Designing a nanobody against a putative D-lyxose ketol-isomerase

The target is a putative bacterial D-lyxose ketol-isomerase: MKQMILTRSMLTGLMAAGLGAGLMGLTAGCASPCCGCKGNKETTHMKNEDFYKDGKFDTAKAKQAYYDLMTTFDVPVYAELKRPDGPFWAVDFGKGDFTAFGMGGVFWCNEKAEGYFGHEIYLLPGQNIPEHRHLPTKDEDGKPIRCKIESWQVRHGYVYGFSEVGEPNLDQFPEAKAMLSKLQIPHLKCVHVEKWEADGKVYKLAGPETWHFMQAGKEGAIVTEYATFHDNPGLRFSVPGTAL

The starting binder is a 126-residue nanobody: EVQLVESGGGLVQPGGSLRLSCAASGFKLIFSYISWVRQAPGKGLEWIGRIGMISNRKYNPSLKSLVTISRDNSKNTLYLQMNSLRAEDTATYYCARYGPASGNADDDDDDVKYYWGQGTTVTVSS

Co-folded model of the target and the binder:
């Protein structure tokens, strides 16, 4: 079975000012399958700088890369994911290194009274979620909010789950080690690694307030999160200056 | 730097409507708890309501039928729609974010607190 590696096709968005003698463009009628594609398929290759425009993170371009990932995994791109006021987001955490240190996500629900949170995580190939943990806090009325407890199920692709809990074994995972973000390495607390497959298993946070993160494999990944109430004021990152 | 800038205040007649804006920078509204608060001249602060991460809203029960909080995540802007305005709605209106300082959270971060805008003044007068 061939693995499909989604590399974004080069659709330069180009409004290039093509001044030319206008030869007629053809209609862009359909996304044409390419019956005559020659073997050495052109792998679309998006570099980190492709996600920045005048030094600012280009959220729309990041979201498009996640839509292409969904398409490669044969997952529908639901209409609400494209709405400007919708639940889909993409972030580089203010660090300028989106392809290695960033994520996309959908918050489906976050119910404080009932205590549940529904979240889908989208990661480009090799992308690291910043190392983080969740502390207990208080809400705006001073009432306690317990720290978030989470579990995950890989839907597509694979990830490396990193935890501060467990035997140090990072050297047994050379692919994961090679894909660590340069920003994360000097601050890394999580040196216990597990490979999580799209196999129906539910993987769990090792315990309350535990440092952890995920890193997508070379295909990218889509991960469903099952969690208690998500309280962003309780979130802590190990890399200084990381922002949501 | 976390910043909140309110706008849209001004003079309005009783019975009128007004929409206030709160432009946020240094953090993303979609991840934040943001409140609207007002202070009438000579009075204390009055909480109007808030919006949470997934547009889950909570309102002061005495104001619930008169106001609507919304946001536009693509513009990183929070809104307060006010209808059927009365003289007692004359106040300075603030938006306030509860959370850590942008980009500085760590294990020992004690700066989870409210960050305030400078306010915008609404005067309801005939």
């Amino acid at each position: 079975m061939k693995q499909m590696i989604l590399t974004r096709s080069m659709l330069t968005g180009l409004m290039a000012a093509g001044l030319g003698a206008g030869l007629m463009g053809l209609t862009a009628g359909c996304a044409s399958p390419c019956c005559g594609c020659k073997g050495n398929k052109e792998t679309t290759h998006m570099k980190n700088e492709d996600f920045y425009k005048d030094g600012k993170f280009d959220t729309a371009k990041a979201k498009q890369a996640y839509y292409d990932l969904m398409t490669t995994f044969d997952v529908p791109v639901y209409a609400e994911l494209k709405r400007p006021d919708g639940p889909f987001w993409a972030v580089d955490f203010g660090k300028g290194d989106f392809t290695a240190f960033g994520m996309g996500g959908v918050f489906w629900c976050n119910e404080k009274a009932e205590g549940y949170f529904g979240h889908e995580i989208y990661l480009l190939p090799g992308q690291n979620i910043p190392e983080h943990r969740h502390l207990p806090t208080k809400d705006e009325d001073g009432k306690p909010i317990r720290c978030k407890i989470e579990s995950w199920q890989v839907r597509h692709g694979y990830v490396y789950g990193f935890s501060e809990v467990g035997e140090p074994n990072l050297d047994q995972f050379p692919e994961a080690k090679a894909m660590l973000s340069k920003l994360q390495i000097p601050h890394l607390k999580c040196v216990h690694v597990e490979k999580w497959e799209a196999d129906g298993k539910v993987y769990k946070l090792a315990g309350p307030e535990t440092w952890h993160f995920m890193q997508a494999g070379k295909e990218g990944a889509i991960v469903t999160e099952y969690a208690t109430f998500h309280d962003n004021p309780g979130l802590r990152f190990s890399v200084p200056g990381t922002a949501l | 730097e976390v910043q909140l800038v309110e706008s849209g205040g001004g003079l309005v007649q009783p019975g009128g409507s007004l929409r206030l804006s709160c432009a946020a920078s240094g953090f993303k509204l979609i991840f934040s708890y943001i409140s609207w608060v007002r202070q009438a001249p000579g009075k204390g602060l009055e909480w109007i309501g808030r919006i949470g991460m997934i547009s889950n809203r909570k309102y002061n029960p005495s104001l619930k039928s008169l106001v609507t909080i919304s946001r536009d995540n693509s513009k990183n802007t929070l809104y307060l729609q006010m209808n059927s305005l009365r003289a007692e709605d004359t106040a300075t209106y603030y938006c306030a974010r509860y959370g850590p300082a942008s980009g500085n959270a760590d294990d020992d971060d004690d700066d989870v607190k409210y960050y305030w805008g400078q306010g915008t003044t609404v005067t309801v007068s005939s």

At the site, binder Phe31 in CDR1 rests on a hydrophobic patch of target Trp89, Val91, Phe107 and Leu244. From CDR2, Met53 and Ile54 also cover target Phe107, while Arg50 forms a salt bridge with target Glu140. CDR3 reaches target Lys138, Glu140 and Pro233.

Numbering is sequential along each chain and follows no antibody scheme. Mutations are always in the binder and are made on the best design so far, called the template. All structures and binding changes here are computational predictions, not laboratory observations.

Problem: Gly99 grazes target Pro233, and Asp106 grazes target Arg236. Does the Gly99Phe, Asp106Trp design bind more tightly than the template?

Solution: No; predicted binding is weaker, and the template stays. The nanobody takes a different pose, with Phe99 lacking a steady partner and Trp106 only brushing the target. The added bulk apparently finds no pocket.

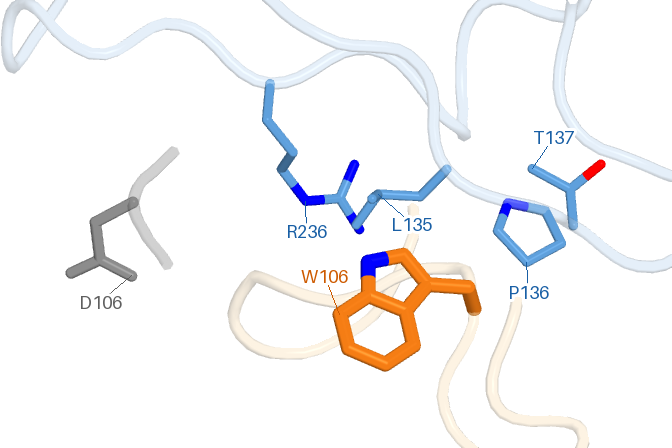
Asp106Trp near target Pro136, Thr137 and Arg236, with the old binder laid onto the new pose (old side chain gray, new orange, target blue). Throughout, dashed lines are the polar contacts of just the one model drawn; a bond that most other predictions lack is treated as absent in the text.

Problem: Phe27 lightly touches target Leu244, and Tyr98 hydrogen-bonds to the backbone of target Lys138. True or false: the Phe27Tyr, Tyr98Leu design binds less tightly than the template.

Solution: True, it is predicted to bind less tightly and is dropped. Tyr27 remains marginal, while Leu98 has no polar side-chain group to keep the hydrogen bond. That loss may outweigh a new salt bridge from binder Lys58 to target Glu140.

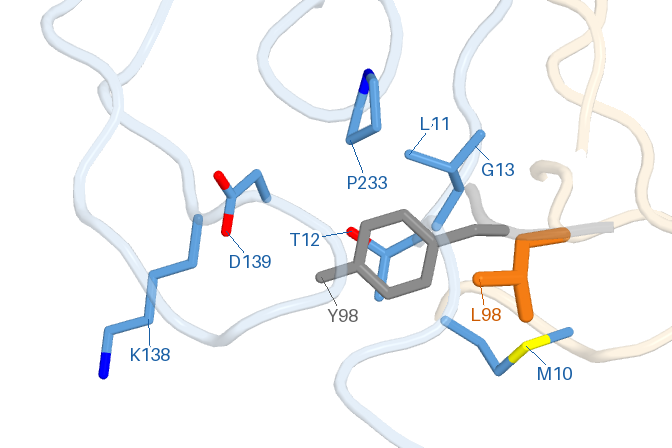
Tyr98Leu, with target Leu11, Lys138, Asp139 and Pro233.

Problem: Ile54 lies against target Phe107, Cys109 and Asn110, and Gly99 skims target Pro233. Does Ile54Thr with Gly99Leu leave binding intact?

Solution: No, the pair impairs modelled binding and is discarded. Both positions keep their neighbors, but the pose shifts and binder Met53 leaves target Asn232. Polar threonine may suit the hydrophobic patch less well, or the loop may need glycine's flexibility.

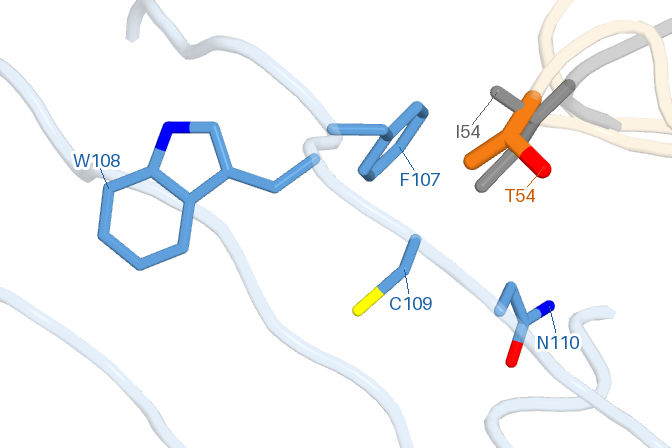
Ile54Thr beside target Phe107, Cys109 and Asn110.

Problem: Ile54 and Gly99 sit as before, with Asp106 at the fringe of target Arg236. Does the Ile54Leu, Gly99Leu, Asp106Leu design bind more tightly?

Solution: No; computed binding is weaker, so the starting design remains the template. Leu54 keeps the same partners, Leu106 meets target Thr137, and Leu99 holds nothing steadily. All three replacements of Gly99 accompany weaker predictions, suggesting that glycine matters, though it never changes alone.

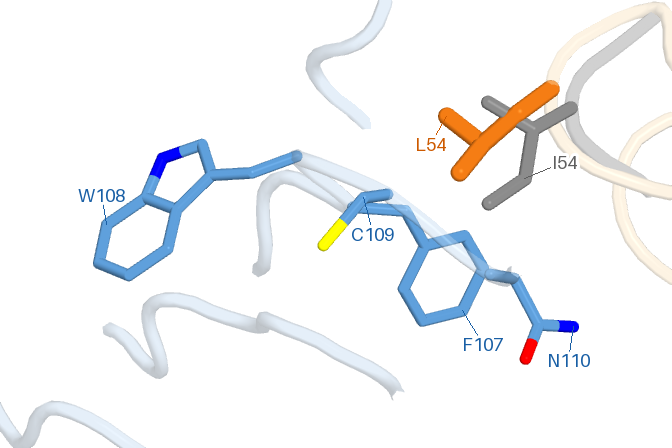
Ile54Leu near target Phe107, Cys109 and Asn110, with the old binder laid onto the new pose.

Problem: Tyr98 bonds to the backbone of target Lys138, and Ala105 just reaches target Phe237. True or false: the Tyr98Trp, Ala105Gln design binds less tightly.

Solution: False; it is predicted to bind more tightly and becomes the template. Trp98 keeps the hydrogen bond and spreads over target Asp139 and Glu140. The Gln105 side chain hydrogen-bonds to the backbone of target Asn232 and Leu244 and lies against target Leu235 and Phe237, while its backbone pairs with target Phe237 and Thr242. Binder Asp106 also engages target Pro240 and Gly241. A broader ring and a longer, polar side chain plausibly anchor CDR3, but their contributions cannot be separated.

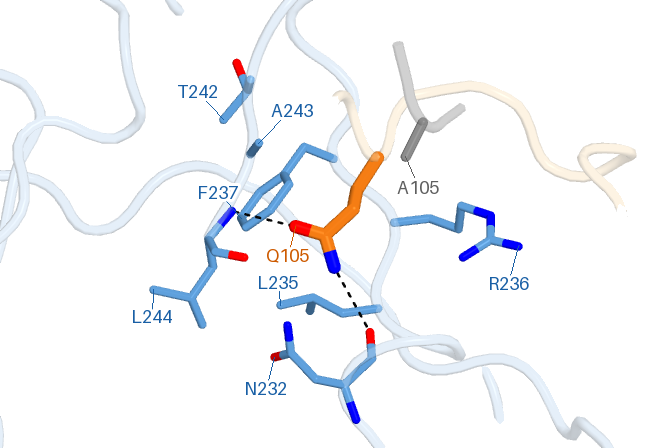
Ala105Gln among target Asn232, Leu235, Phe237, Thr242 and Leu244.

Problem: Asn56 brushes target Asn110, and binder Asp110 brushes target Arg236. Does Asn56Lys with Asp110Ala leave binding intact?

Solution: Yes, predicted binding is essentially untouched, and the template stays. Lys56 gains a salt bridge with target Glu111, while Ala110 has no lasting contact. Such a bridge may do little more than repay the cost of displacing water from its charges.

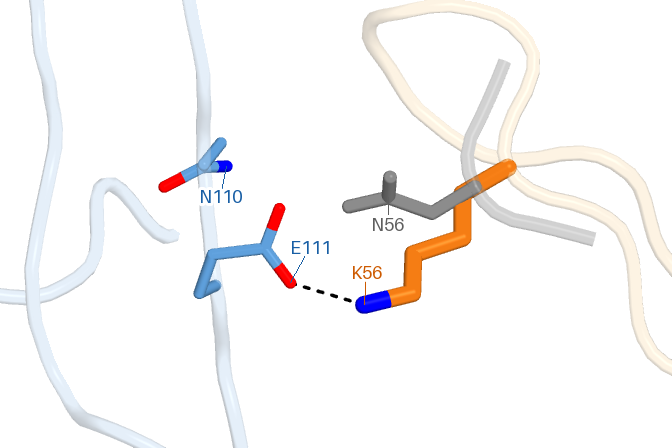
Asn56Lys beside target Asn110 and Glu111.

Problem: Phe31 occupies the hydrophobic patch, Val112 rests on target Pro233, and Tyr114 on target Glu140. Does the Phe31Met, Val112Ile, Tyr114Ile design bind more tightly?

Solution: No; expected binding is weaker, and none is kept. Met31 misses target Val91, Ile112 only grazes target Pro233 and Arg236, and Ile114 loses target Glu140. Removing two aromatic rings probably thins the packing.

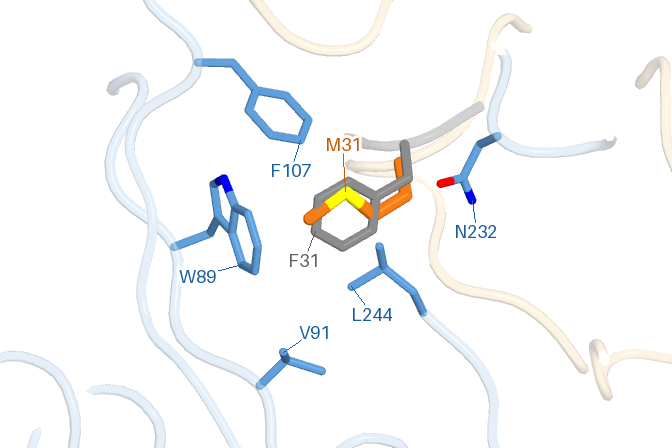
Phe31Met, with target Trp89, Val91, Phe107 and Leu244.

Problem: Ile54 touches target Phe107, Cys109 and Asn110, and Val112 touches target Pro233. True or false: the Ile54Leu, Val112Pro design binds less tightly.

Solution: False; modelled binding is roughly equal, and the template is retained. Leu54 keeps its partners, Pro112 adds target Thr137, and binder Asp107 replaces binder Asp108 in a salt bridge with target Arg133. This looks like an even exchange.

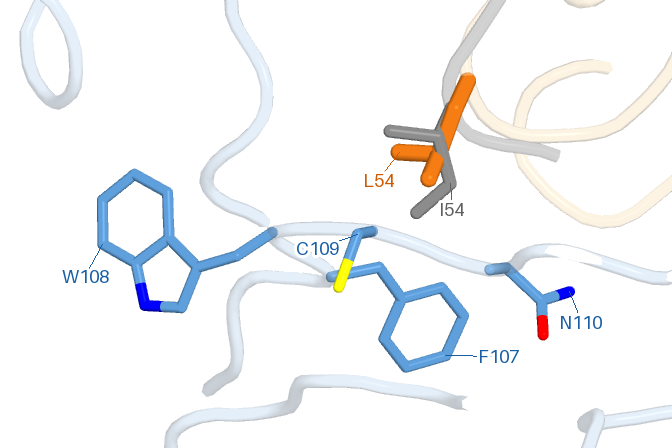
Ile54Leu alongside target Phe107, Trp108, Cys109 and Asn110.

Problem: Ile30 leans on target Trp89, Tyr33 skims target Asn110 and Phe229 through Asp231, and Ile54 covers target Phe107, Cys109 and Asn110. Do Ile30Tyr, Tyr33Met and Ile54Leu leave binding intact?

Solution: Yes, and they improve predicted binding, making this the template. Tyr30 and Leu54 keep their predecessors' partners, while Met33 settles against target Glu140. An aromatic ring may suit the target's tryptophan, and flexible methionine may fit where tyrosine made only glancing contact. No single mutation can be credited.

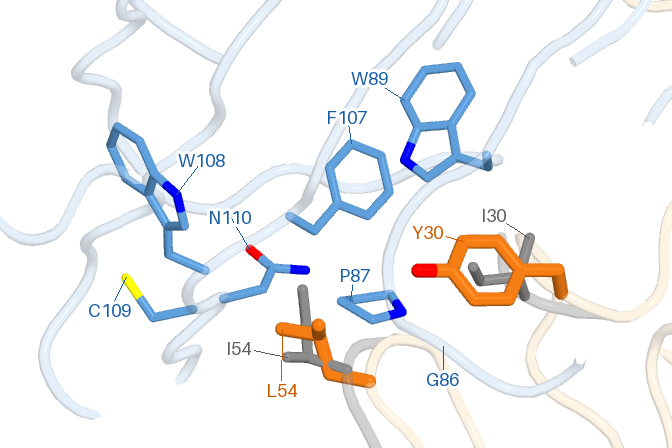
Ile54Leu and Ile30Tyr, with target Trp89, Phe107, Cys109 and Asn110.

Problem: Gln105 bonds to the target's C-terminal backbone, Asp106 engages target Pro240 and Gly241, and Asp107 now forms a salt bridge with target Arg133 while touching target Trp211. Does the Gln105Tyr, Asp106Asn, Asp107Ile design bind more tightly?

Solution: No; computed binding is weaker, and the template stands. Asn106 preserves its contacts, but Tyr105 loses the bonds to target Asn232, Thr242 and Leu244, and Ile107 cannot form the salt bridge. New packing and a backbone bond from Ile107 to target Phe237 seem insufficient compensation.

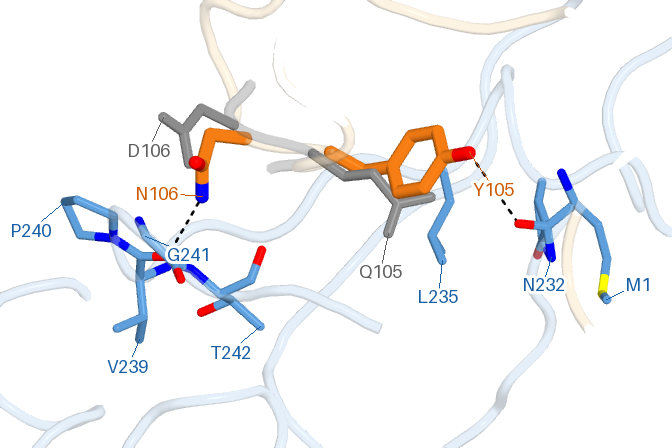
Gln105Tyr and Asp106Asn near target Asn232, Leu235, Pro240 and Gly241.

Problem: Met33 and Tyr114 both press against target Glu140. True or false: the Met33Thr, Tyr114Asp design binds less tightly.

Solution: True, it is predicted to bind far less tightly and is rejected. Neither new residue holds the target, and binder Trp98 and Gln105 lose contacts too. Threonine may be too short to reach target Glu140, and aspartate's negative charge may repel it.

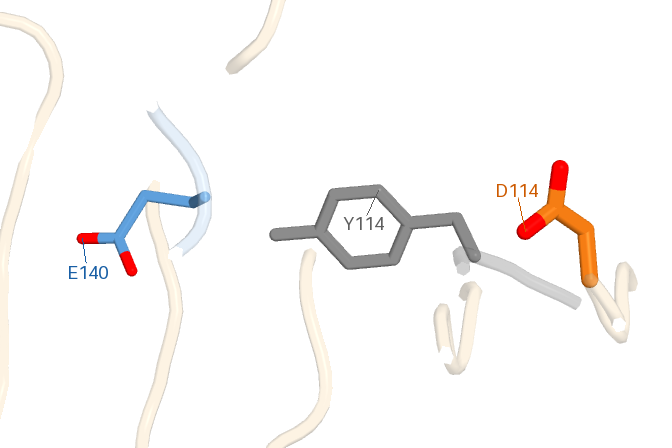
Tyr114Asp beside target Glu140.

Problem: The Gln105 side chain bonds to target Asn232 and Leu244, and Asp107 pairs with target Arg133. Does Gln105Met with Asp107Trp leave binding intact?

Solution: No, the pair impairs predicted binding and is set aside. Met105 still touches target Phe237 but lacks glutamine's hydrogen-bonding amide, and Trp107 merely grazes target Arg236. Again, hydrophobic bulk appears a poor substitute for these polar interactions.

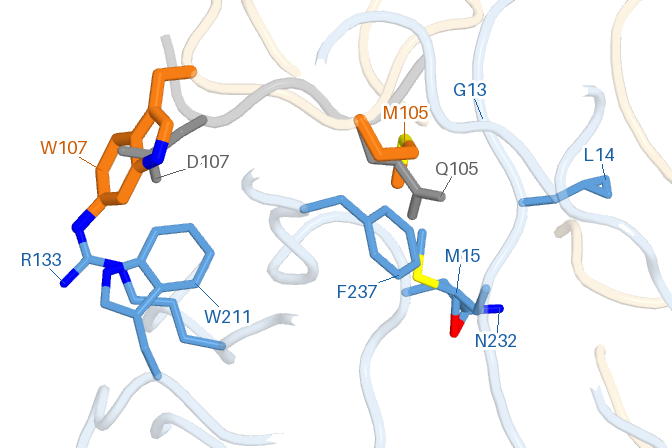
Gln105Met and Asp107Trp, with target Arg133, Trp211, Asn232 and Phe237.

Problem: Phe31 covers the hydrophobic patch, its backbone bonding to target Asn232, while Asp110 scarcely reaches target Arg236. Does the Phe31Asp, Asp110Glu design bind more tightly?

Solution: No; predicted binding is far weaker, and the template stays. The variant cannot be placed reliably, so no contacts explain the result. Putting a charge against the hydrophobic patch is a likelier cause than the conservative change at binder position 110.

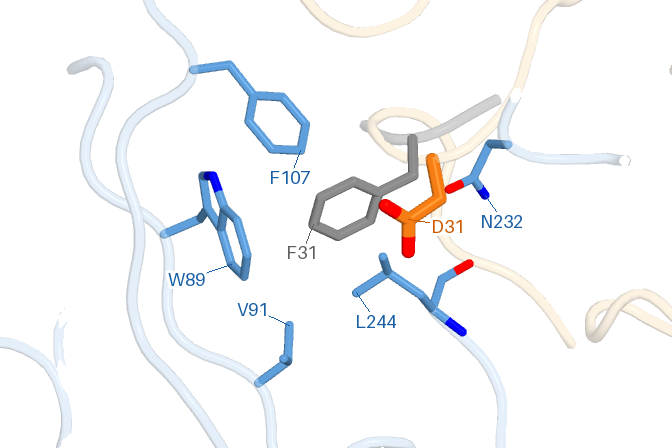
Phe31Asp laid onto the earlier design's pose, near target Trp89, Val91, Phe107 and Leu244.

Problem: Phe31 sits on that same patch, Gly103 skims target Ala243, and Asp106 holds target Pro240 and Gly241. True or false: the Phe31Trp, Gly103Tyr, Asp106Val design binds less tightly.

Solution: True, modelled binding is weaker, and none is kept. Tyr103 gains packing against target Leu235, Phe237 and Leu244, but Trp31 misses target Val91 and Val106 leaves its former partners. Binder Gln105 loses its hold on target Asn232 and Leu235, perhaps because Tyr103 competes for that surface.

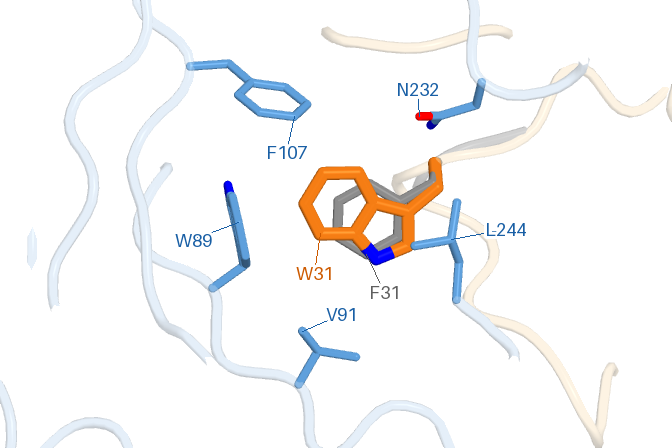
Phe31Trp among target Trp89, Val91, Phe107 and Leu244.

Problem: Trp98 covers target Asp139 and Glu140, Asp106 bonds to target Gly241, and Asp107 pairs with target Arg133. Do Trp98Lys, Asp106His and Asp107Ser leave binding intact?

Solution: No, they impair computed binding and are dropped. Lys98 bonds to the backbone of target Lys138 and forms a salt bridge with target Asp231. However, the ring's packing is gone, His106 loses its hydrogen bond and Ser107 its salt bridge, which together probably outweigh the gains.

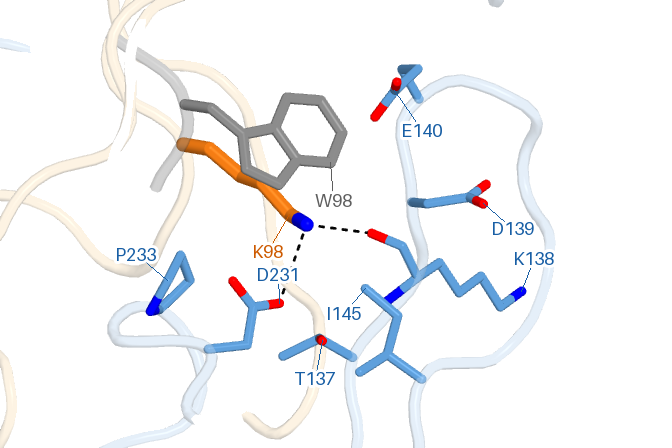
Trp98Lys, with target Lys138, Asp139, Glu140 and Asp231.

The best design overall is: EVQLVESGGGLVQPGGSLRLSCAASGFKLYFSMISWVRQAPGKGLEWIGRIGMLSNRKYNPSLKSLVTISRDNSKNTLYLQMNSLRAEDTATYYCARWGPASGNQDDDDDDVKYYWGQGTTVTVSS

It carries Ile30Tyr, Tyr33Met, Ile54Leu, Tyr98Trp and Ala105Gln. It is predicted to bind far better than the start, with moderate confidence in the modelled interface.

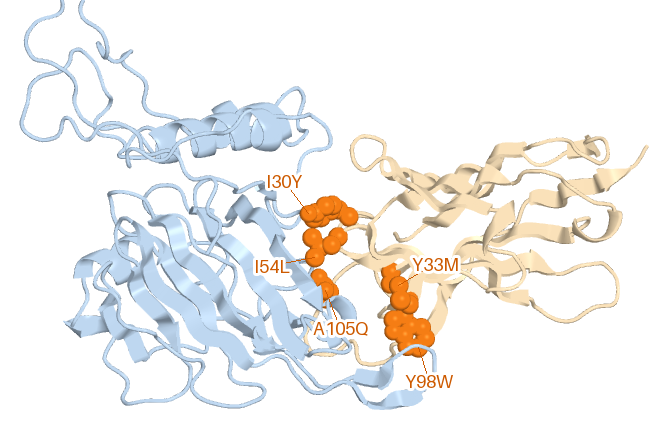
The whole final complex, with the target pale blue, the binder pale orange and side chains that differ from the start as orange spheres.

The predictions favor a binder that holds three areas. On the hydrophobic patch, they favor binder Phe31, which reaches target Val91 where methionine and tryptophan do not, supported by Tyr30, Met53 and leucine or isoleucine at 54. Around target Glu140, they favor packing from binder Met33, Trp98 and Tyr114, plus the positive charge of Arg50. In CDR3, they favor polar partners: Gln105 and Asp106 for the target's C-terminal backbone, and Asp107 for target Arg133.

They disfavor a negative charge at binder positions 31 or 114, bulk in place of Gly99, and hydrophobic replacements across 105 to 107. Because every design changes several residues at once, these preferences for individual positions remain inferences.